Client: The target is small ribosomal subunit protein uS19c from Viridiplantae.

Target sequence: MARSLKKNPFVGNHLLKKINKLNTKGEKEIIVTWSRASTIIPTMIGHTIAVHNGKDHLPVYITDRMVGHKLGEFAPTRNFRGHVKNDNRSRR

Starting nanobody sequence: EVQLVESGGGLVQAGGSLRLSCAASGFTFSDSNMGWYRQAPGKQRVVVASIFPGDVAFYSNSVKGRFTISRDNAKNTVYLQMNSLKPEDTAVYYCAKILGGRVKFTGDEDAYWGQGTQVTVSS

A model of the two together, with the target as the first chain:
Amino acid sequence: MARSLKKNPFVGNHLLKKINKLNTKGEKEIIVTWSRASTIIPTMIGHTIAVHNGKDHLPVYITDRMVGHKLGEFAPTRNFRGHVKNDNRSRR
Amino acid sequence: EVQLVESGGGLVQAGGSLRLSCAASGFTFSDSNMGWYRQAPGKQRVVVASIFPGDVAFYSNSVKGRFTISRDNAKNTVYLQMNSLKPEDTAVYYCAKILGGRVKFTGDEDAYWGQGTQVTVSS
């Protein structure tokens, strides 16, 4: 689905209301949500959204390159998919 | 070039307070995701607090309510006010410029790191 563009993307009602309220006030505060299935839309750019991953909420700062993806993609669950252990990518 | 210089560490009694500072240069500070991490002896470096554009803050559960992250964009400085300190807060504290959009709980993310400042909380 990554290449598909939806004409009317799903955004959870509570999340949409929080975004619209903050945009109307011109304010930014951390937005906590459980709506992993919500699609990132342009009005979310510049907000920080803490997305539930099954255990905790992880903060995600929304950039324009994230539009069209689902929030859950940026808060992976720690489940059985197993991850290949260890990795010593750049630490500088 | 990116430079991060921490200061404000030291020895303090339990229940006391410290304020850490991180002077930053070499990048657009106000648009950056910044964080404080800590590493206790023999443990992994872990996130303590992060601050995002618009001064939106995130805190780990272990410090929520006791620590406050803030920034002064005019001075290119990020702060960590640490209150009600406990011996388990003893660690080297690192300032970070976080390169990605998300914060991991472990301190293995792509970031520029400062040199660290030691905080020791005695009982």

Consultant: Every structure and binding effect here is a computational prediction rather than a measurement.

Client: The first step is V to T at position 103, numbering sequentially along the nanobody. What happens?

Consultant: V103, in CDR3, rests against target P59 and shares a backbone hydrogen bond with it. Predicted binding is weaker, so the starting design remains the parent, the best design so far. No reliable pose emerges, but threonine's hydroxyl probably suits the nonpolar proline ring less than a methyl does.

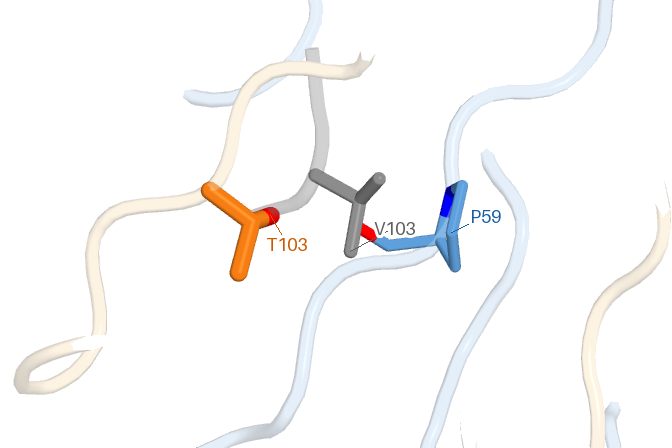
V to T at position 103 is overlaid on the parent's pose near target P59, with the old side chain gray, the new orange and target residues blue. Only one of the repeated predictions is pictured each time, with dashes for its possible hydrogen bonds; a bond that most other predictions lack is treated as absent in the text.

Client: What about F to V at position 52?

Consultant: F52, in CDR2, lies against target T48, P59 and Y61. The substitution is computed to be unfavorable and is dropped. The variant cannot be placed confidently; valine may be too small to span that patch.

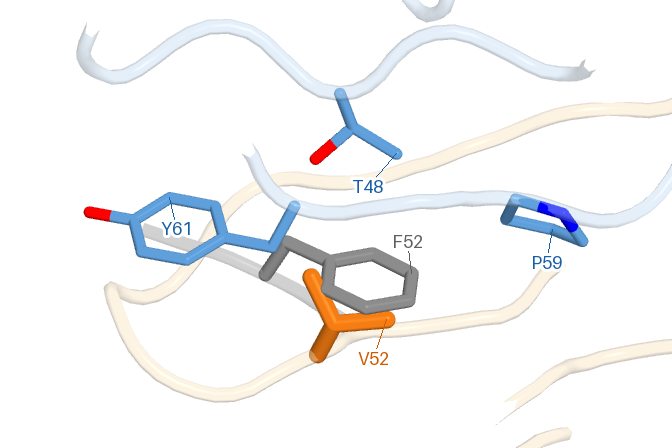
F to V at position 52 is shown with target T48, P59 and Y61.

Client: And F to Y at position 52?

Consultant: The same contacts are at stake, and tyrosine is predicted to diminish binding. Its pose is uncertain, though the added hydroxyl may be hard to accommodate. F52 stays.

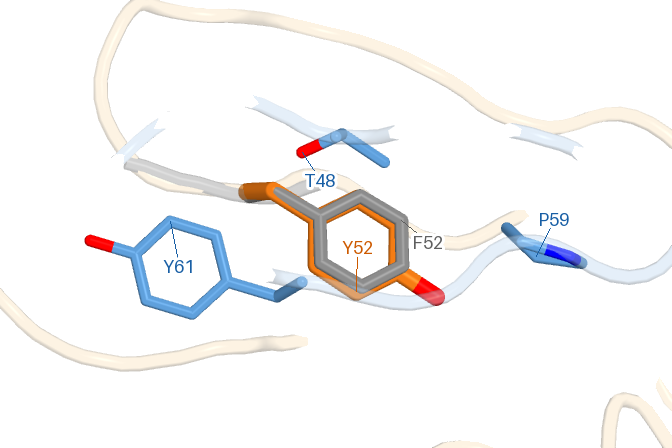
F to Y at position 52 is overlaid on the parent's pose beside target T48, P59 and Y61.

Client: How does F to S at position 58 fare?

Consultant: F58, in CDR2, touches target I30 and P59. This variant is expected to be a weaker binder and is set aside. It has no dependable pose, but small, polar serine presumably covers those hydrophobic residues poorly.

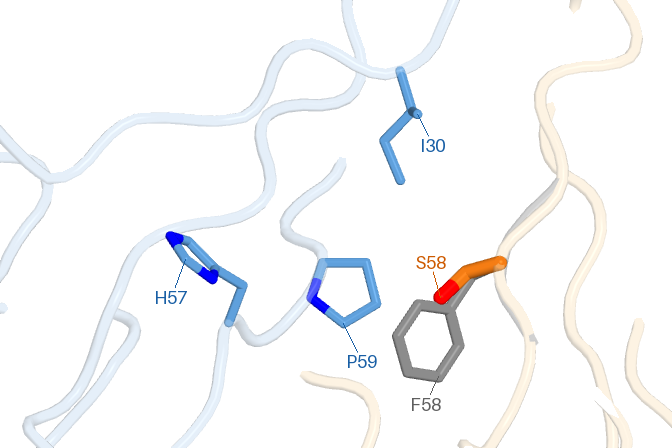
F to S at position 58 is overlaid on the parent's pose near target I30, H57 and P59.

Client: Next is Y to I at position 112.

Consultant: Y112, in CDR3, only grazes target R92. The substitution is predicted to be deleterious, so tyrosine stays. The variant's placement is unresolved, and so marginal a contact does not explain the result.

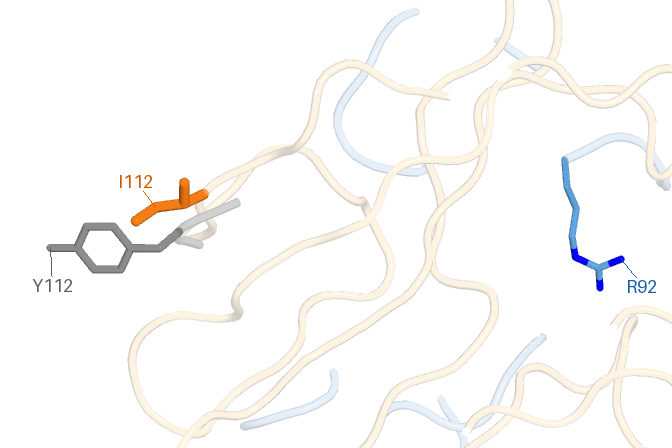
Y to I at position 112 appears beside target R92.

Client: What does V to M at position 56 do?

Consultant: V56, in CDR2, nestles against target K28, E29, I30 and T48. Predicted binding is weaker, and valine is retained. There is no trustworthy pose, but the site may prefer a compact side chain.

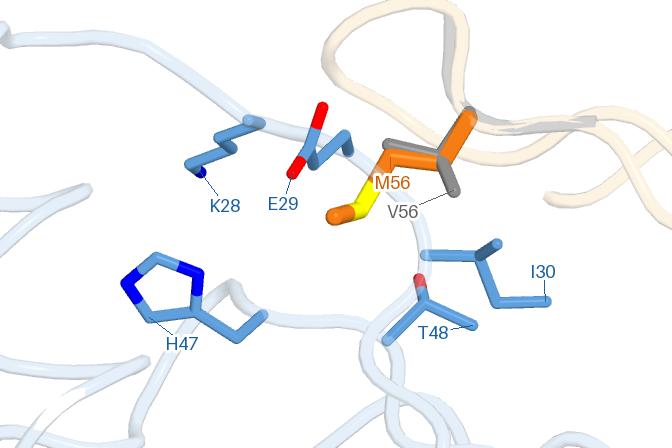
V to M at position 56 is overlaid on the parent's pose among target K28, E29, I30 and T48.

Client: Suppose A to S at position 57 comes with D to S at position 110?

Consultant: Binder A57 brushes target I30, while binder D110 has no lasting contact. The pair is computed to be unfavorable and is discarded. With no reliable pose, the contacts offer no explanation, and neither substitution can be singled out.

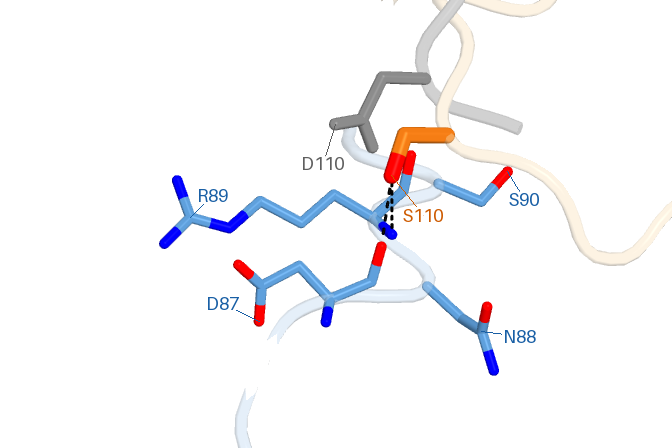
D to S at position 110 is shown with target D87, N88, R89 and S90.

Client: What about F to R at position 52?

Consultant: This replaces the ring lying on target T48, P59 and Y61. It is predicted to diminish binding, leaving the parent unchanged. The geometry is uncertain, but a flexible, charged side chain likely suits this largely nonpolar patch poorly.

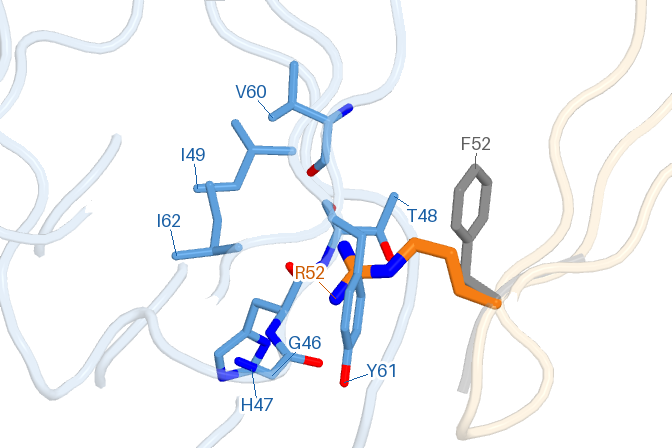
F to R at position 52 is overlaid on the parent's pose near target T48, V60 and Y61.

Client: And G to P at position 101 with F to E at position 105?

Consultant: In CDR3, G101 makes a backbone hydrogen bond with target Y61, and F105 leans on target D56 and L58. Together the substitutions are predicted to be beneficial, and this becomes the parent. The pose shifts, with P101 keeping the hydrogen bond and adding contact with target M66. E105 lies near the like charge of target D56. Proline's packing and rigidity might outweigh that repulsion, but neither substitution is assessed alone.

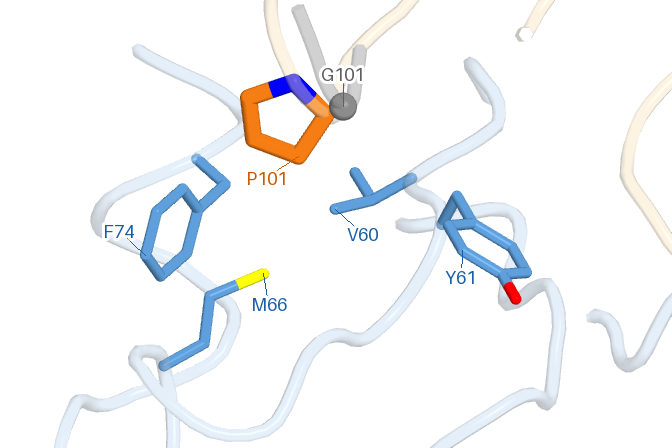
G to P at position 101 appears with target V60, Y61, M66 and F74.

Client: What follows from N to I at position 33?

Consultant: N33, in CDR1, scarcely reaches target Y61. Isoleucine is predicted to boost binding and is carried forward. In a shifted pose, I33 sits against that tyrosine, and binder F58 gains contact with target A50 and H57. A hydrophobic side chain probably complements the aromatic ring better than an amide.

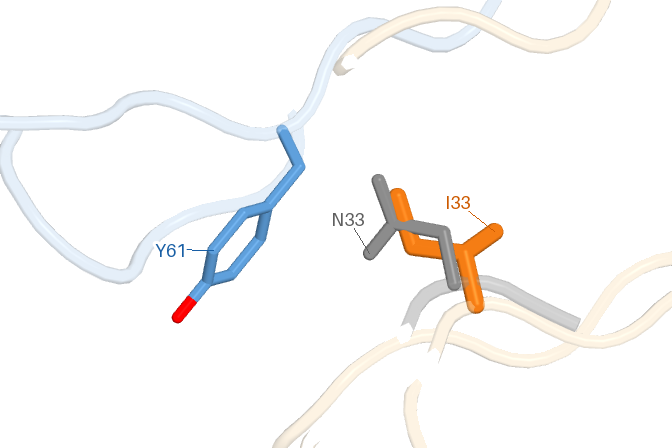
N to I at position 33 is shown beside target Y61.

Client: How about F to I at position 58?

Consultant: Binder F58 now touches target I30, A50, H57 and P59. Predicted binding is much weaker, so the parent stands. The pose moves, and isoleucine reaches only target I30 and P59. Binder V103 loses its backbone hydrogen bond to target P59. These losses apparently outweigh a new hydrogen bond from binder R102 to the target F74 backbone and relief of the repulsion at binder E105.

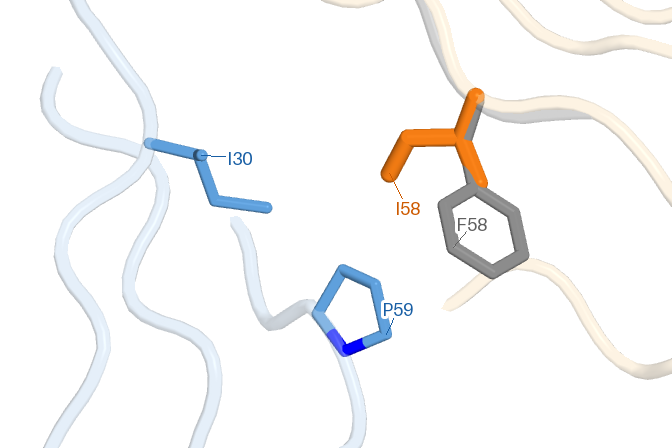
F to I at position 58 appears with target I30 and P59, with the parent overlaid on the new pose.

Client: The next step pairs P to D at position 53 with V to I at position 56.

Consultant: Binder P53 contacts target Y61, and binder V56 contacts target K28, E29 and I30. The combination is computed to be strongly unfavorable and is dropped. No convincing pose emerges. Lost proline packing, added charge or extra bulk at position 56 could each contribute.

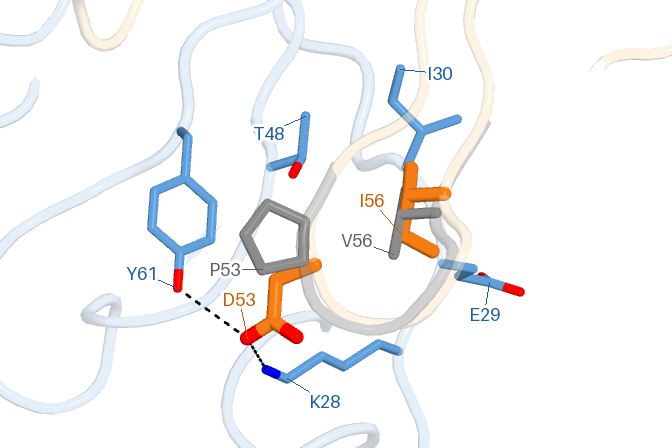
P to D at position 53 and V to I at position 56 appear with target K28, E29, I30, T48 and Y61.

Client: And V to W at position 56?

Consultant: Valine again starts against target K28, E29 and I30. The variant is expected to be a weaker binder, so V56 stays. Tryptophan keeps only the latter two contacts, and the pose shifts. Binder F58 loses target A50 and H57, while binder V103 loses its backbone hydrogen bond. The bulky ring probably pushes the nanobody out of alignment.

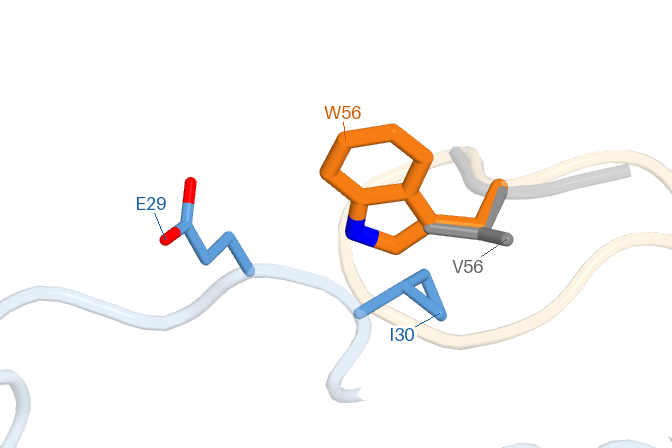
V to W at position 56 appears with target E29 and I30, with the parent overlaid on the new pose.

Client: What about I to L at position 33 plus R to H at position 102?

Consultant: Binder I33 meets target Y61, and binder R102 lies along target V60 and P76. The pair is predicted to be highly deleterious, and neither is kept. The pose is unresolved; altered branching or histidine's shorter reach might be responsible.

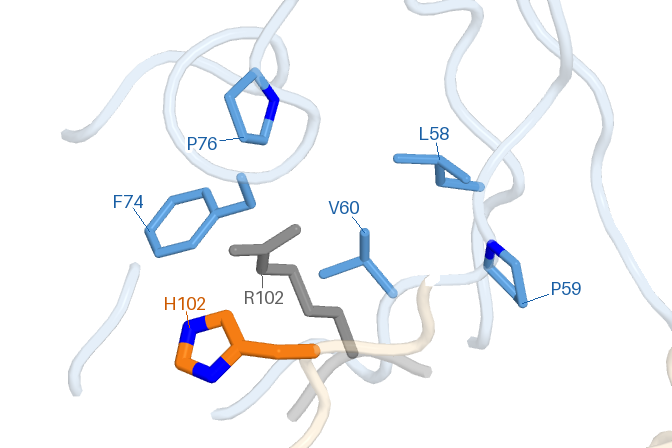
R to H at position 102 is overlaid on the parent's pose near target V60, F74 and P76.

Client: How does F to W at position 58 fare?

Consultant: The phenylalanine covers target I30, A50, H57 and P59. Predicted binding is much stronger, making this the parent. W58 rests on target I30, L58 and P59 and hydrogen bonds to the target H57 backbone. The indole likely helps by combining a broad nonpolar face with a hydrogen bond donor.

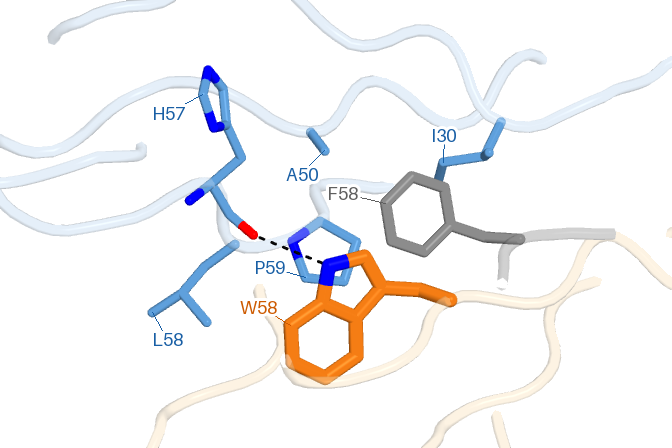
F to W at position 58 is shown among target I30, A50, H57, L58 and P59.

Client: Suppose R to Y at position 102 comes with K to D at position 104?

Consultant: Binder R102 now touches target V60, F74 and P76 and hydrogen bonds to the F74 backbone; binder K104 has no persistent partner. The pair is predicted to diminish binding and is set aside. In a shifted pose, Y102 keeps only the packing against target V60 and F74, while D104 also lacks a steady partner. Losing arginine's reach may matter, although the charge reversal could contribute.

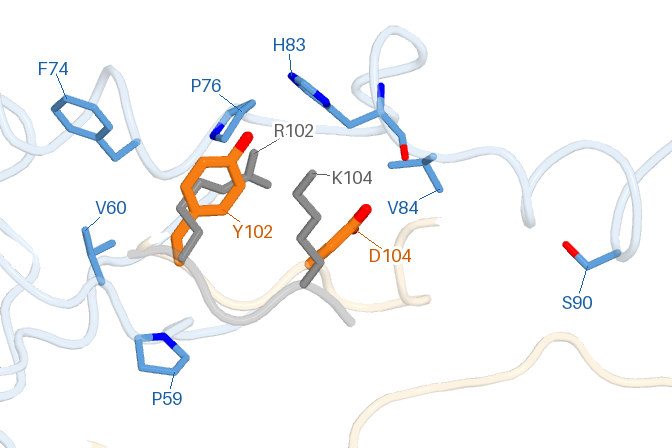
R to Y at position 102 and K to D at position 104 appear with target residues including V60, F74 and P76.

Client: What does F to L at position 52 do?

Consultant: Binder F52 still spans target T48, P59 and Y61. Leucine is computed to be unfavorable, so phenylalanine stays. Both L52 and binder I33 lose target Y61, although binder V56 gains target T48 and binder W58 gains packing against target H57. Given the other variants here, a plain aromatic ring seems the best fit.

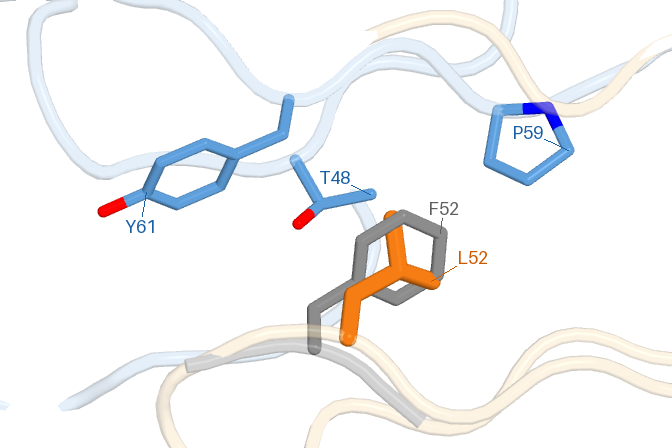
F to L at position 52 is shown with target T48, P59 and Y61.

Client: And W to Y at position 58?

Consultant: Binder W58 contacts target I30, L58 and P59 and hydrogen bonds to the target H57 backbone. With tyrosine, predicted binding is weaker, and the parent stands. Y58 makes the same contacts, so they do not explain the difference; its smaller ring may bury less surface.

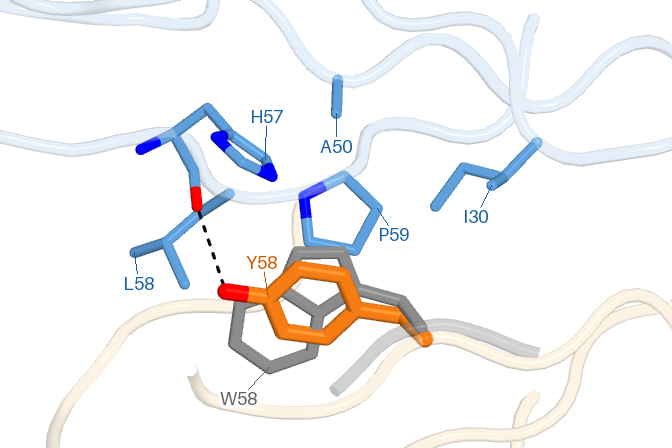
W to Y at position 58 appears among target I30, A50, H57, L58 and P59.

Client: Which design is best overall?

Consultant: It carries N to I at position 33, F to W at position 58, G to P at position 101 and F to E at position 105. Its interface is confidently modelled, and it is expected to be a much stronger binder than the start.

Its sequence is: EVQLVESGGGLVQAGGSLRLSCAASGFTFSDSIMGWYRQAPGKQRVVVASIFPGDVAWYSNSVKGRFTISRDNAKNTVYLQMNSLKPEDTAVYYCAKILGPRVKETGDEDAYWGQGTQVTVSS

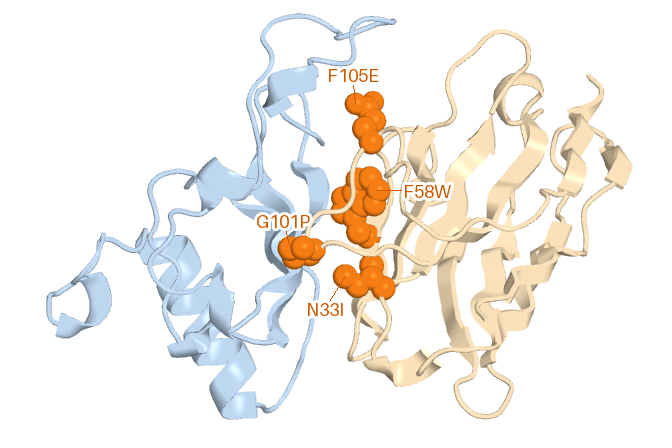
The whole complex shows the target pale blue and the binder pale orange, with side chains that differ from the start as orange spheres.

Client: What does this target want from a binder?

Consultant: The predictions favor hydrophobic cover around the target strand running from H57 to Y61. On the binder, that means tryptophan at 58, phenylalanine at 52, I33 and P53 against target Y61, and compact V56 beside the target loop at K28 to I30.

In CDR3, they favor nonpolar P101 and V103, whose backbones hydrogen bond to that strand, and the long R102 reaching target F74 and P76. Binder E105 forms a salt bridge with target K55 in the final model, though its separate value is unknown. The predictions argue against replacing the ring at 52, shrinking 58, enlarging 56 or making 103 polar.